The target was a DUF4259 domain-containing protein from Primorskyibacter.

Target sequence: MGAWGIGIFDNDDAADFLGEYEAGGVGAVIEAFEDVIASASAGYVDADVGAIGLAAAEIVGTSLGQPSDDLGEDERNVIRLHEADVAGSADARGLAPRTVDVVVTDDGTSELYDMWTESDSLAEWLGVVNGLRERLNGGTL

Starting minibinder sequence: RFSEAFLRRQIARLADKLFIEPRISPREFYRYLYYPPPGLSPRVRRAIRRLARYIAEYREYLRLYYNR

All structures and binding effects here were predicted by a model, and experiments might show something different.

The first step made two substitutions in the binder's third helix, R46H and R49Y. Arg46 had rested against the target's Asp48 and formed a salt bridge with it, while Arg49 had no consistent partner. The variant was predicted to bind more weakly, so the starting design remained the baseline, the best design so far. No reliable bound arrangement emerged. Removing positive charge near an acidic surface may have hurt, but the two substitutions could not be judged separately.

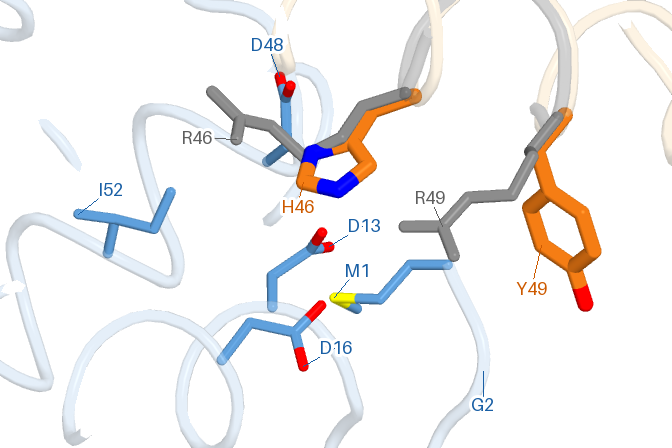
R46H and R49Y, with old side chains in gray, new ones in orange, and target residues including Asp13, Asp16 and Asp48 in blue. Each close-up shows one of several predicted models, with close polar atoms joined by dashes; the text counts only contacts that most of the models share.

Next came F2M and S3R in the binder's N-terminal loop. Phe2 had lain against the target's Met115 and Glu118, and Ser3 had hydrogen-bonded to Glu118 through both backbone and side chain. Predicted binding was greatly reduced, and the binder could not be placed with confidence. This loop may have depended on a flat aromatic ring, a small hydrogen-bond donor, or both.

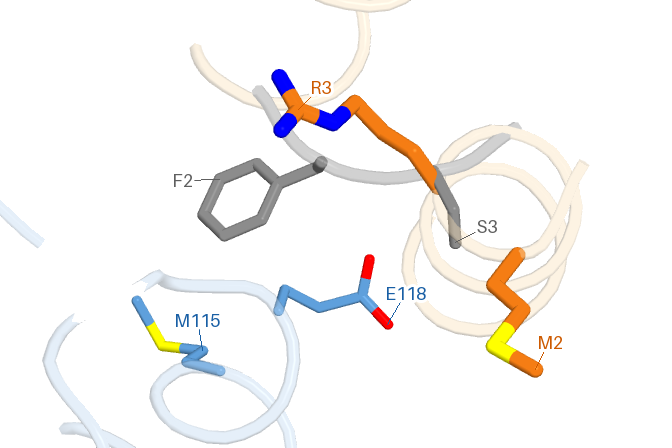
F2M and S3R beside target Met115 and Glu118, with the variant overlaid on the baseline pose.

R13P replaced an arginine in the binder's first helix that had touched the target's Tyr44 and formed salt bridges with Asp46 and Glu111. This substitution was predicted to impair binding severely. The complex was left ill defined. Proline carries no charge and lacks the backbone NH that a helix uses for hydrogen bonding, so it probably both removed the salt bridges and distorted the helix.

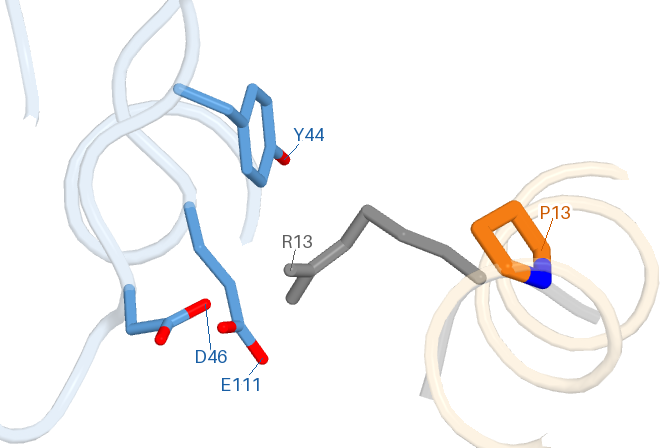
R13P superimposed on the baseline pose, near target Tyr44, Asp46 and Glu111.

The fourth step combined F2W with R9M. The binder's Phe2 had contacted target Met115 and Glu118, whereas Arg9, in the first helix, had only grazed target Asp114. The result was expected to be a much weaker binder. With no dependable structure to inspect, the cause stayed open: tryptophan may have been too bulky, or the charge of Arg9 may have mattered despite its light contact.

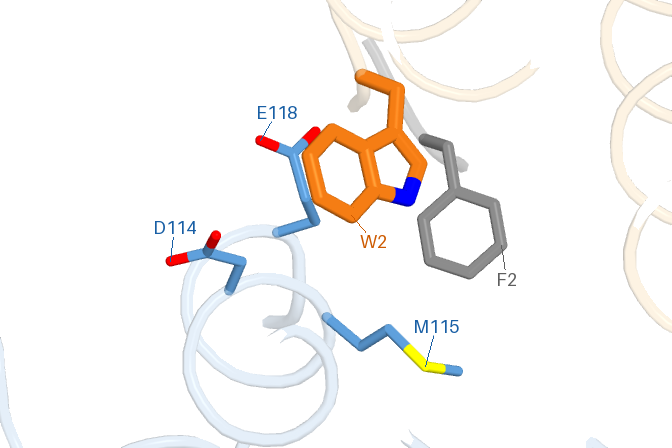
F2W with target Asp114, Met115 and Glu118, shown in the baseline pose.

R9E and R50Q followed. Binder Arg9 had just reached the target's Asp114, while Arg50, in the third helix, had made salt bridges to target Asp46, Asp48 and Glu111. The pair was predicted to bind far more weakly and gave no trustworthy placement. Glutamate would be expected to repel nearby carboxylates, and neutral glutamine cannot form a salt bridge, so either could have contributed.

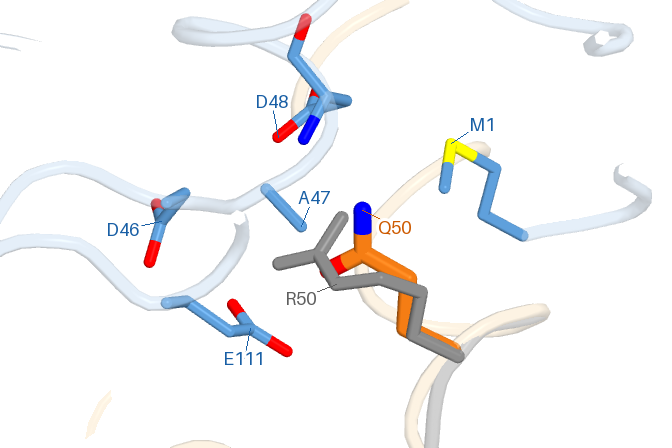
R50Q overlaid on the baseline pose, among target residues including Asp46, Asp48 and Glu111.

In the sixth step, R13E and R50K changed binder arginines that had shared the target's Asp46 and Glu111 as salt-bridge partners. Predicted binding was reduced, and the new contacts were uncertain. Charge reversal at position 13 was a plausible cause. Lysine at position 50 kept the charge, although it lacks the broad guanidinium group with which arginine spans neighboring carboxylates.

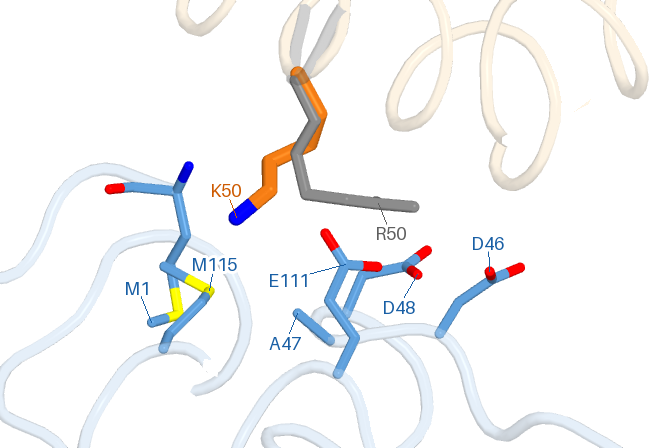
R50K placed in the baseline pose, near target Asp46, Asp48 and Glu111.

R43A and R46A put alanines into the binder's third helix. Arg43 had paired with the target's Asp46 and touched Val49, and Arg46 had paired with target Asp48. Together they were predicted to impair binding greatly. No convincing complex was modelled. Alanine offers neither reach nor charge, which likely weakened attraction to this acidic patch, though the share of each position was unknown.

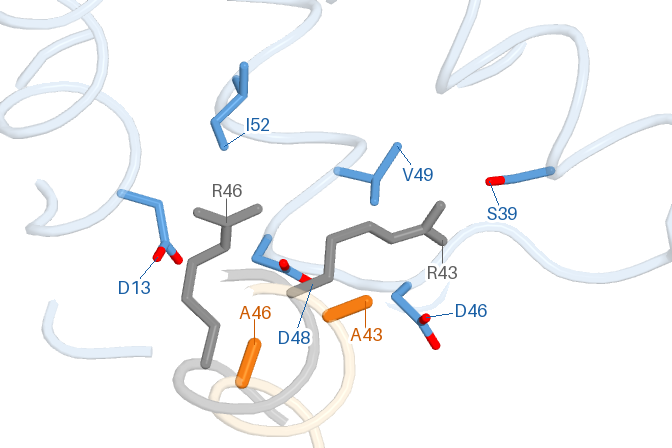
R43A and R46A with nearby target residues, including Asp46, Asp48 and Val49.

P22Y exchanged a proline in the binder's first helix that had made no lasting contact with the target. The variant was predicted to bind more tightly and became the baseline. Tyr22 found no regular partner either, so the contacts did not explain the gain. Replacing proline may have steadied the end of the helix.

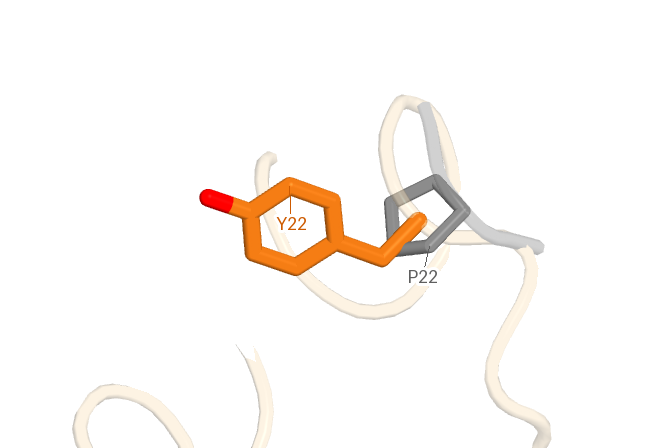
P22Y, with no target residue close enough to be drawn.

With Tyr22 in place, the ninth step introduced Q10R and K17I into the binder's first helix. Gln10 had hydrogen-bonded to the target's Tyr44 and leaned on Glu111, while Lys17 had formed a salt bridge with target Asp46. Predicted binding was sharply reduced, with no clear docking arrangement. Arginine may have fitted the glutamine's site poorly, and isoleucine could not replace lysine's ion pair. Net charge was unchanged, suggesting that the placement of side chains mattered too.

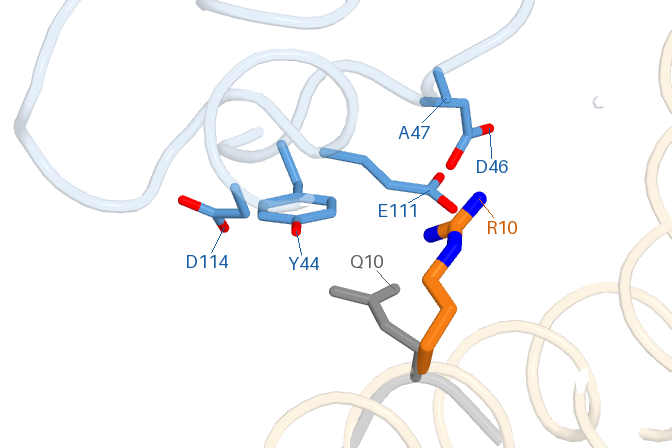
Q10R laid onto the baseline pose, near target Tyr44, Asp46 and Glu111.

D16R and I20V altered the same helix, at binder positions that had not consistently touched the target. This design was expected to be a weaker binder. Neither Arg16 nor Val20 engaged the target steadily, leaving the loss unexplained by contacts. Making the binder more positive was evidently no guarantee of a predicted gain.

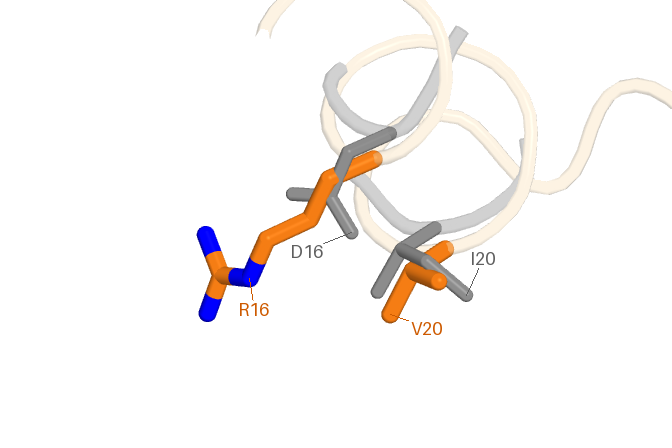
D16R and I20V, with no target residue within drawing range.

The eleventh step paired F2M with Y54K. Binder Phe2 had sat against the target's Met115 and Glu118, and Tyr54, in the third helix, had both touched and hydrogen-bonded to target Glu111. The variant was predicted to bind much more weakly. Its position on the target was unresolved. Although lysine could in principle pair with Glu111, trading aromatic rings for flexible chains may have cost packing at either site.

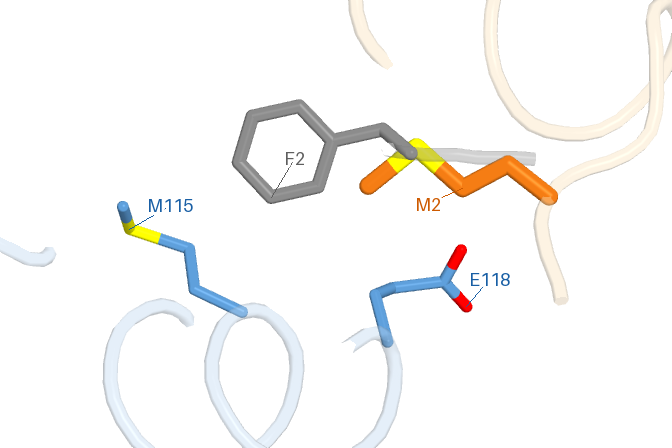
F2M next to target Met115 and Glu118, superimposed on the baseline pose.

F6L was tested alone. Phe6, in the binder's first helix, had nestled against the target's Asp114, Met115 and Glu118. Leucine there was predicted to impair binding severely, and no reliable complex resulted. Since leucine is also hydrophobic, the size and flat face of the ring were probably what suited this stretch of target helix.

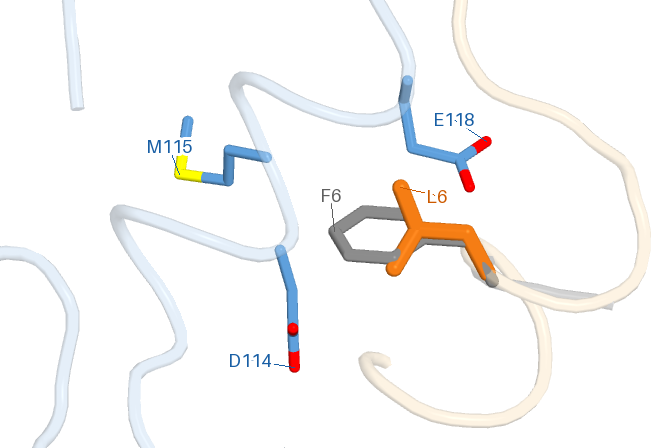
F6L in the baseline pose, facing target Asp114, Met115 and Glu118.

R1S and R23G then changed two binder loop residues. Arg1 had only brushed the target's Glu118, and Arg23 had no stable contact. Predicted binding was improved, and both substitutions joined Tyr22 in the baseline. Ser1 still only brushed Glu118 and Gly23 gained no partner, so the interface offered no explanation. Glycine might have eased a turn, but its effect was not isolated.

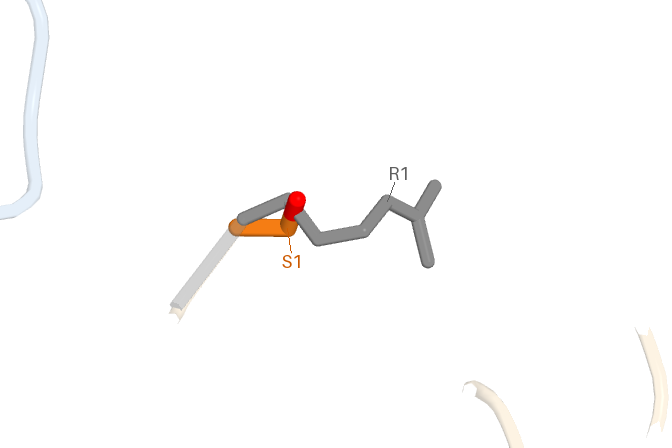
R1S, with no target residue near enough to appear.

The fourteenth step was R50M. The binder's Arg50 had been salt-bridged to target Asp46, Asp48 and Glu111, also lying against that glutamate. The variant was predicted to bind more weakly than the new baseline. It adopted a different pose, in which Met50 rested on the target's Tyr44. Methionine is long but uncharged, so the arginine's charged head had probably helped hold the binder in register over the acidic cluster.

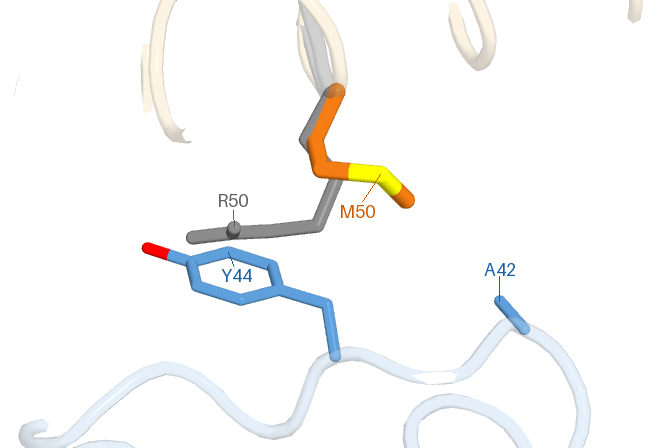
R50M near target Ala42 and Tyr44, with the old binder laid onto the new pose.

F6V returned to the binder ring that had covered target Asp114, Met115 and Glu118. A far weaker binder was expected from this change, and the model could not settle on a placement. Valine is smaller than leucine and less favorable in helices. Taken with F6L, the result suggested that a smaller aliphatic group could not stand in for phenylalanine.

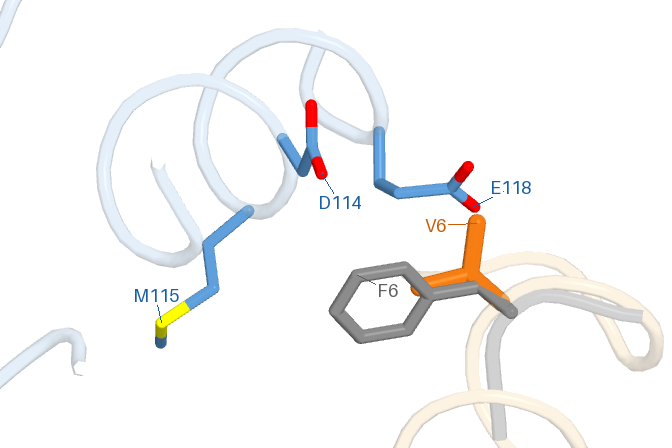
F6V overlaid on the baseline pose, with target Asp114, Met115 and Glu118.

R53K changed a residue in the binder's third helix that had hydrogen-bonded to the backbone of the target's Met1. Predicted binding was essentially unchanged, and the baseline kept Arg53. Lys53 lay against Met1 without the hydrogen bond, which implied that the bond contributed little or that the new packing made up for it.

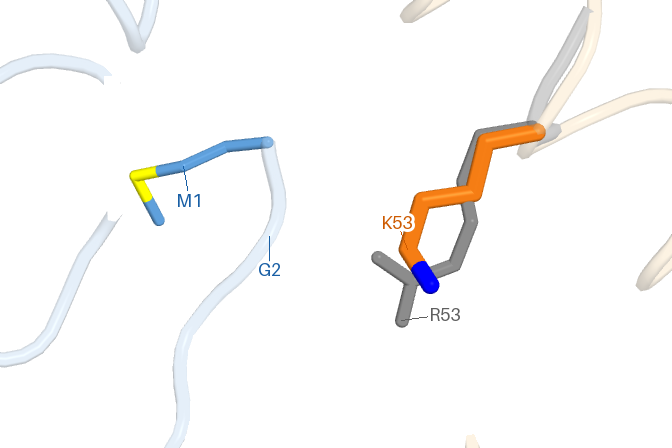
R53K beside target Met1 and Gly2.

R46S and L51F came next, also in the third helix. Binder Arg46 had contacted the target's Asp48 and formed a salt bridge with it, while Leu51 had no regular target partner. This design was predicted to bind more tightly and became the baseline. Ser46 still touched Asp48 and gained a hydrogen bond to target Asp13, whereas Phe51 made no steady contact. In the first helix, binder Arg9 now lay against target Tyr44, hydrogen-bonded to the backbone of Gly108 and formed a salt bridge with Asp114. The smaller serine, or altered internal packing around Phe51, may have let the helices seat better, but neither could be credited alone.

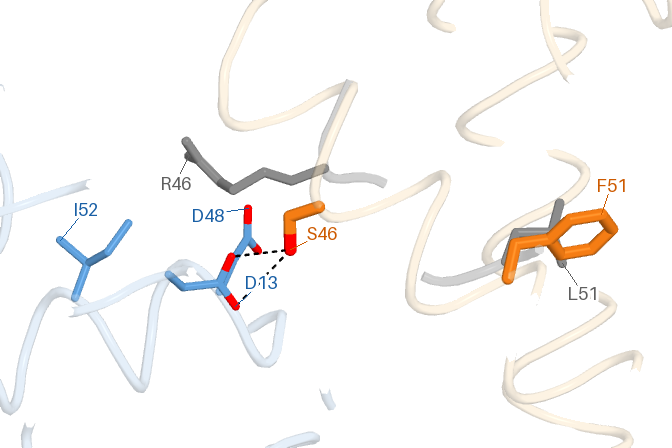
R46S and L51F with target Asp13, Asp48 and Ile52.

R9G was then made at the binder position that had come to contact target Tyr44, Gly108 and Asp114. Predicted binding was greatly reduced. The binder shifted to another pose, where Gly9 only skimmed the target's Glu118. Losing the arginine's interactions was the likely cause, perhaps compounded by glycine's tendency to loosen a helix.

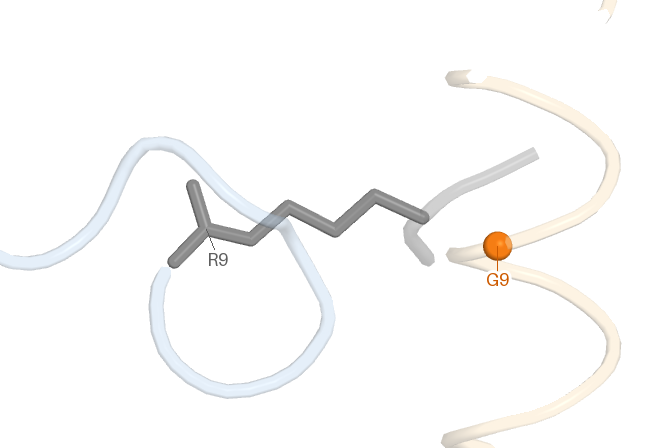
R9G, with the old binder laid onto the new pose and no target residue close enough to draw.

The best design overall carried R1S, P22Y, R23G, R46S and L51F. It was predicted to bind far more tightly than the starting design, and its interface was modelled with confidence.

Final sequence: SFSEAFLRRQIARLADKLFIEYGISPREFYRYLYYPPPGLSPRVRSAIRRFARYIAEYREYLRLYYNR

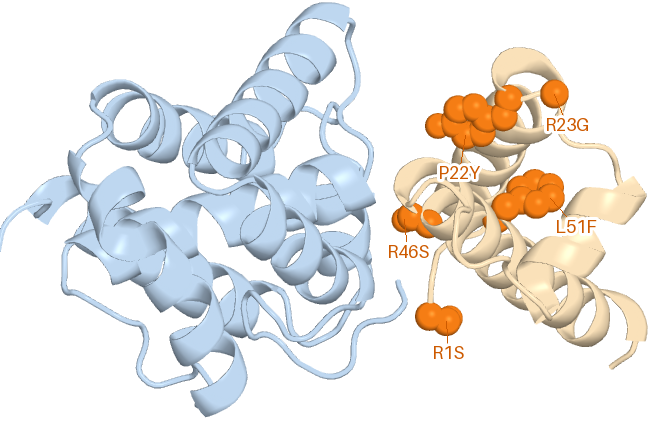
The whole final complex, with the target in pale blue, the binder in pale orange, and side chains that differ from the start as orange spheres.

The predictions favored a binder that met this acidic target with well-placed positive side chains. In the first helix, Arg9 paired with target Asp114, Arg13 with Asp46 and Glu111, and Lys17 with Asp46. In the third, Arg43 paired with target Asp46 and Asp48, and Arg50 with Asp48 and Glu111, while Arg45 and Arg49 reached the target patch of Asp12, Asp13 and Asp16. Single substitutions supported arginine at positions 9, 13 and 50, and the evidence for the others was less direct.

The predictions also favored aromatic packing around target Met115 and Glu118, clearly from binder Phe6 and probably from Phe2. Neutral hydrogen-bonding groups completed the interface, with binder Ser3 on target Glu118, Gln10 on Tyr44, Ser46 on Asp13 and Tyr54 on Glu111. The changes to avoid were smaller aliphatic residues at position 6, proline or glycine at the first helix's contact positions, and neutralizing or reversing the central charges. Positive charge was not needed everywhere, since the best design had given up arginines at positions 1, 23 and 46 while keeping those at the heart of the interface.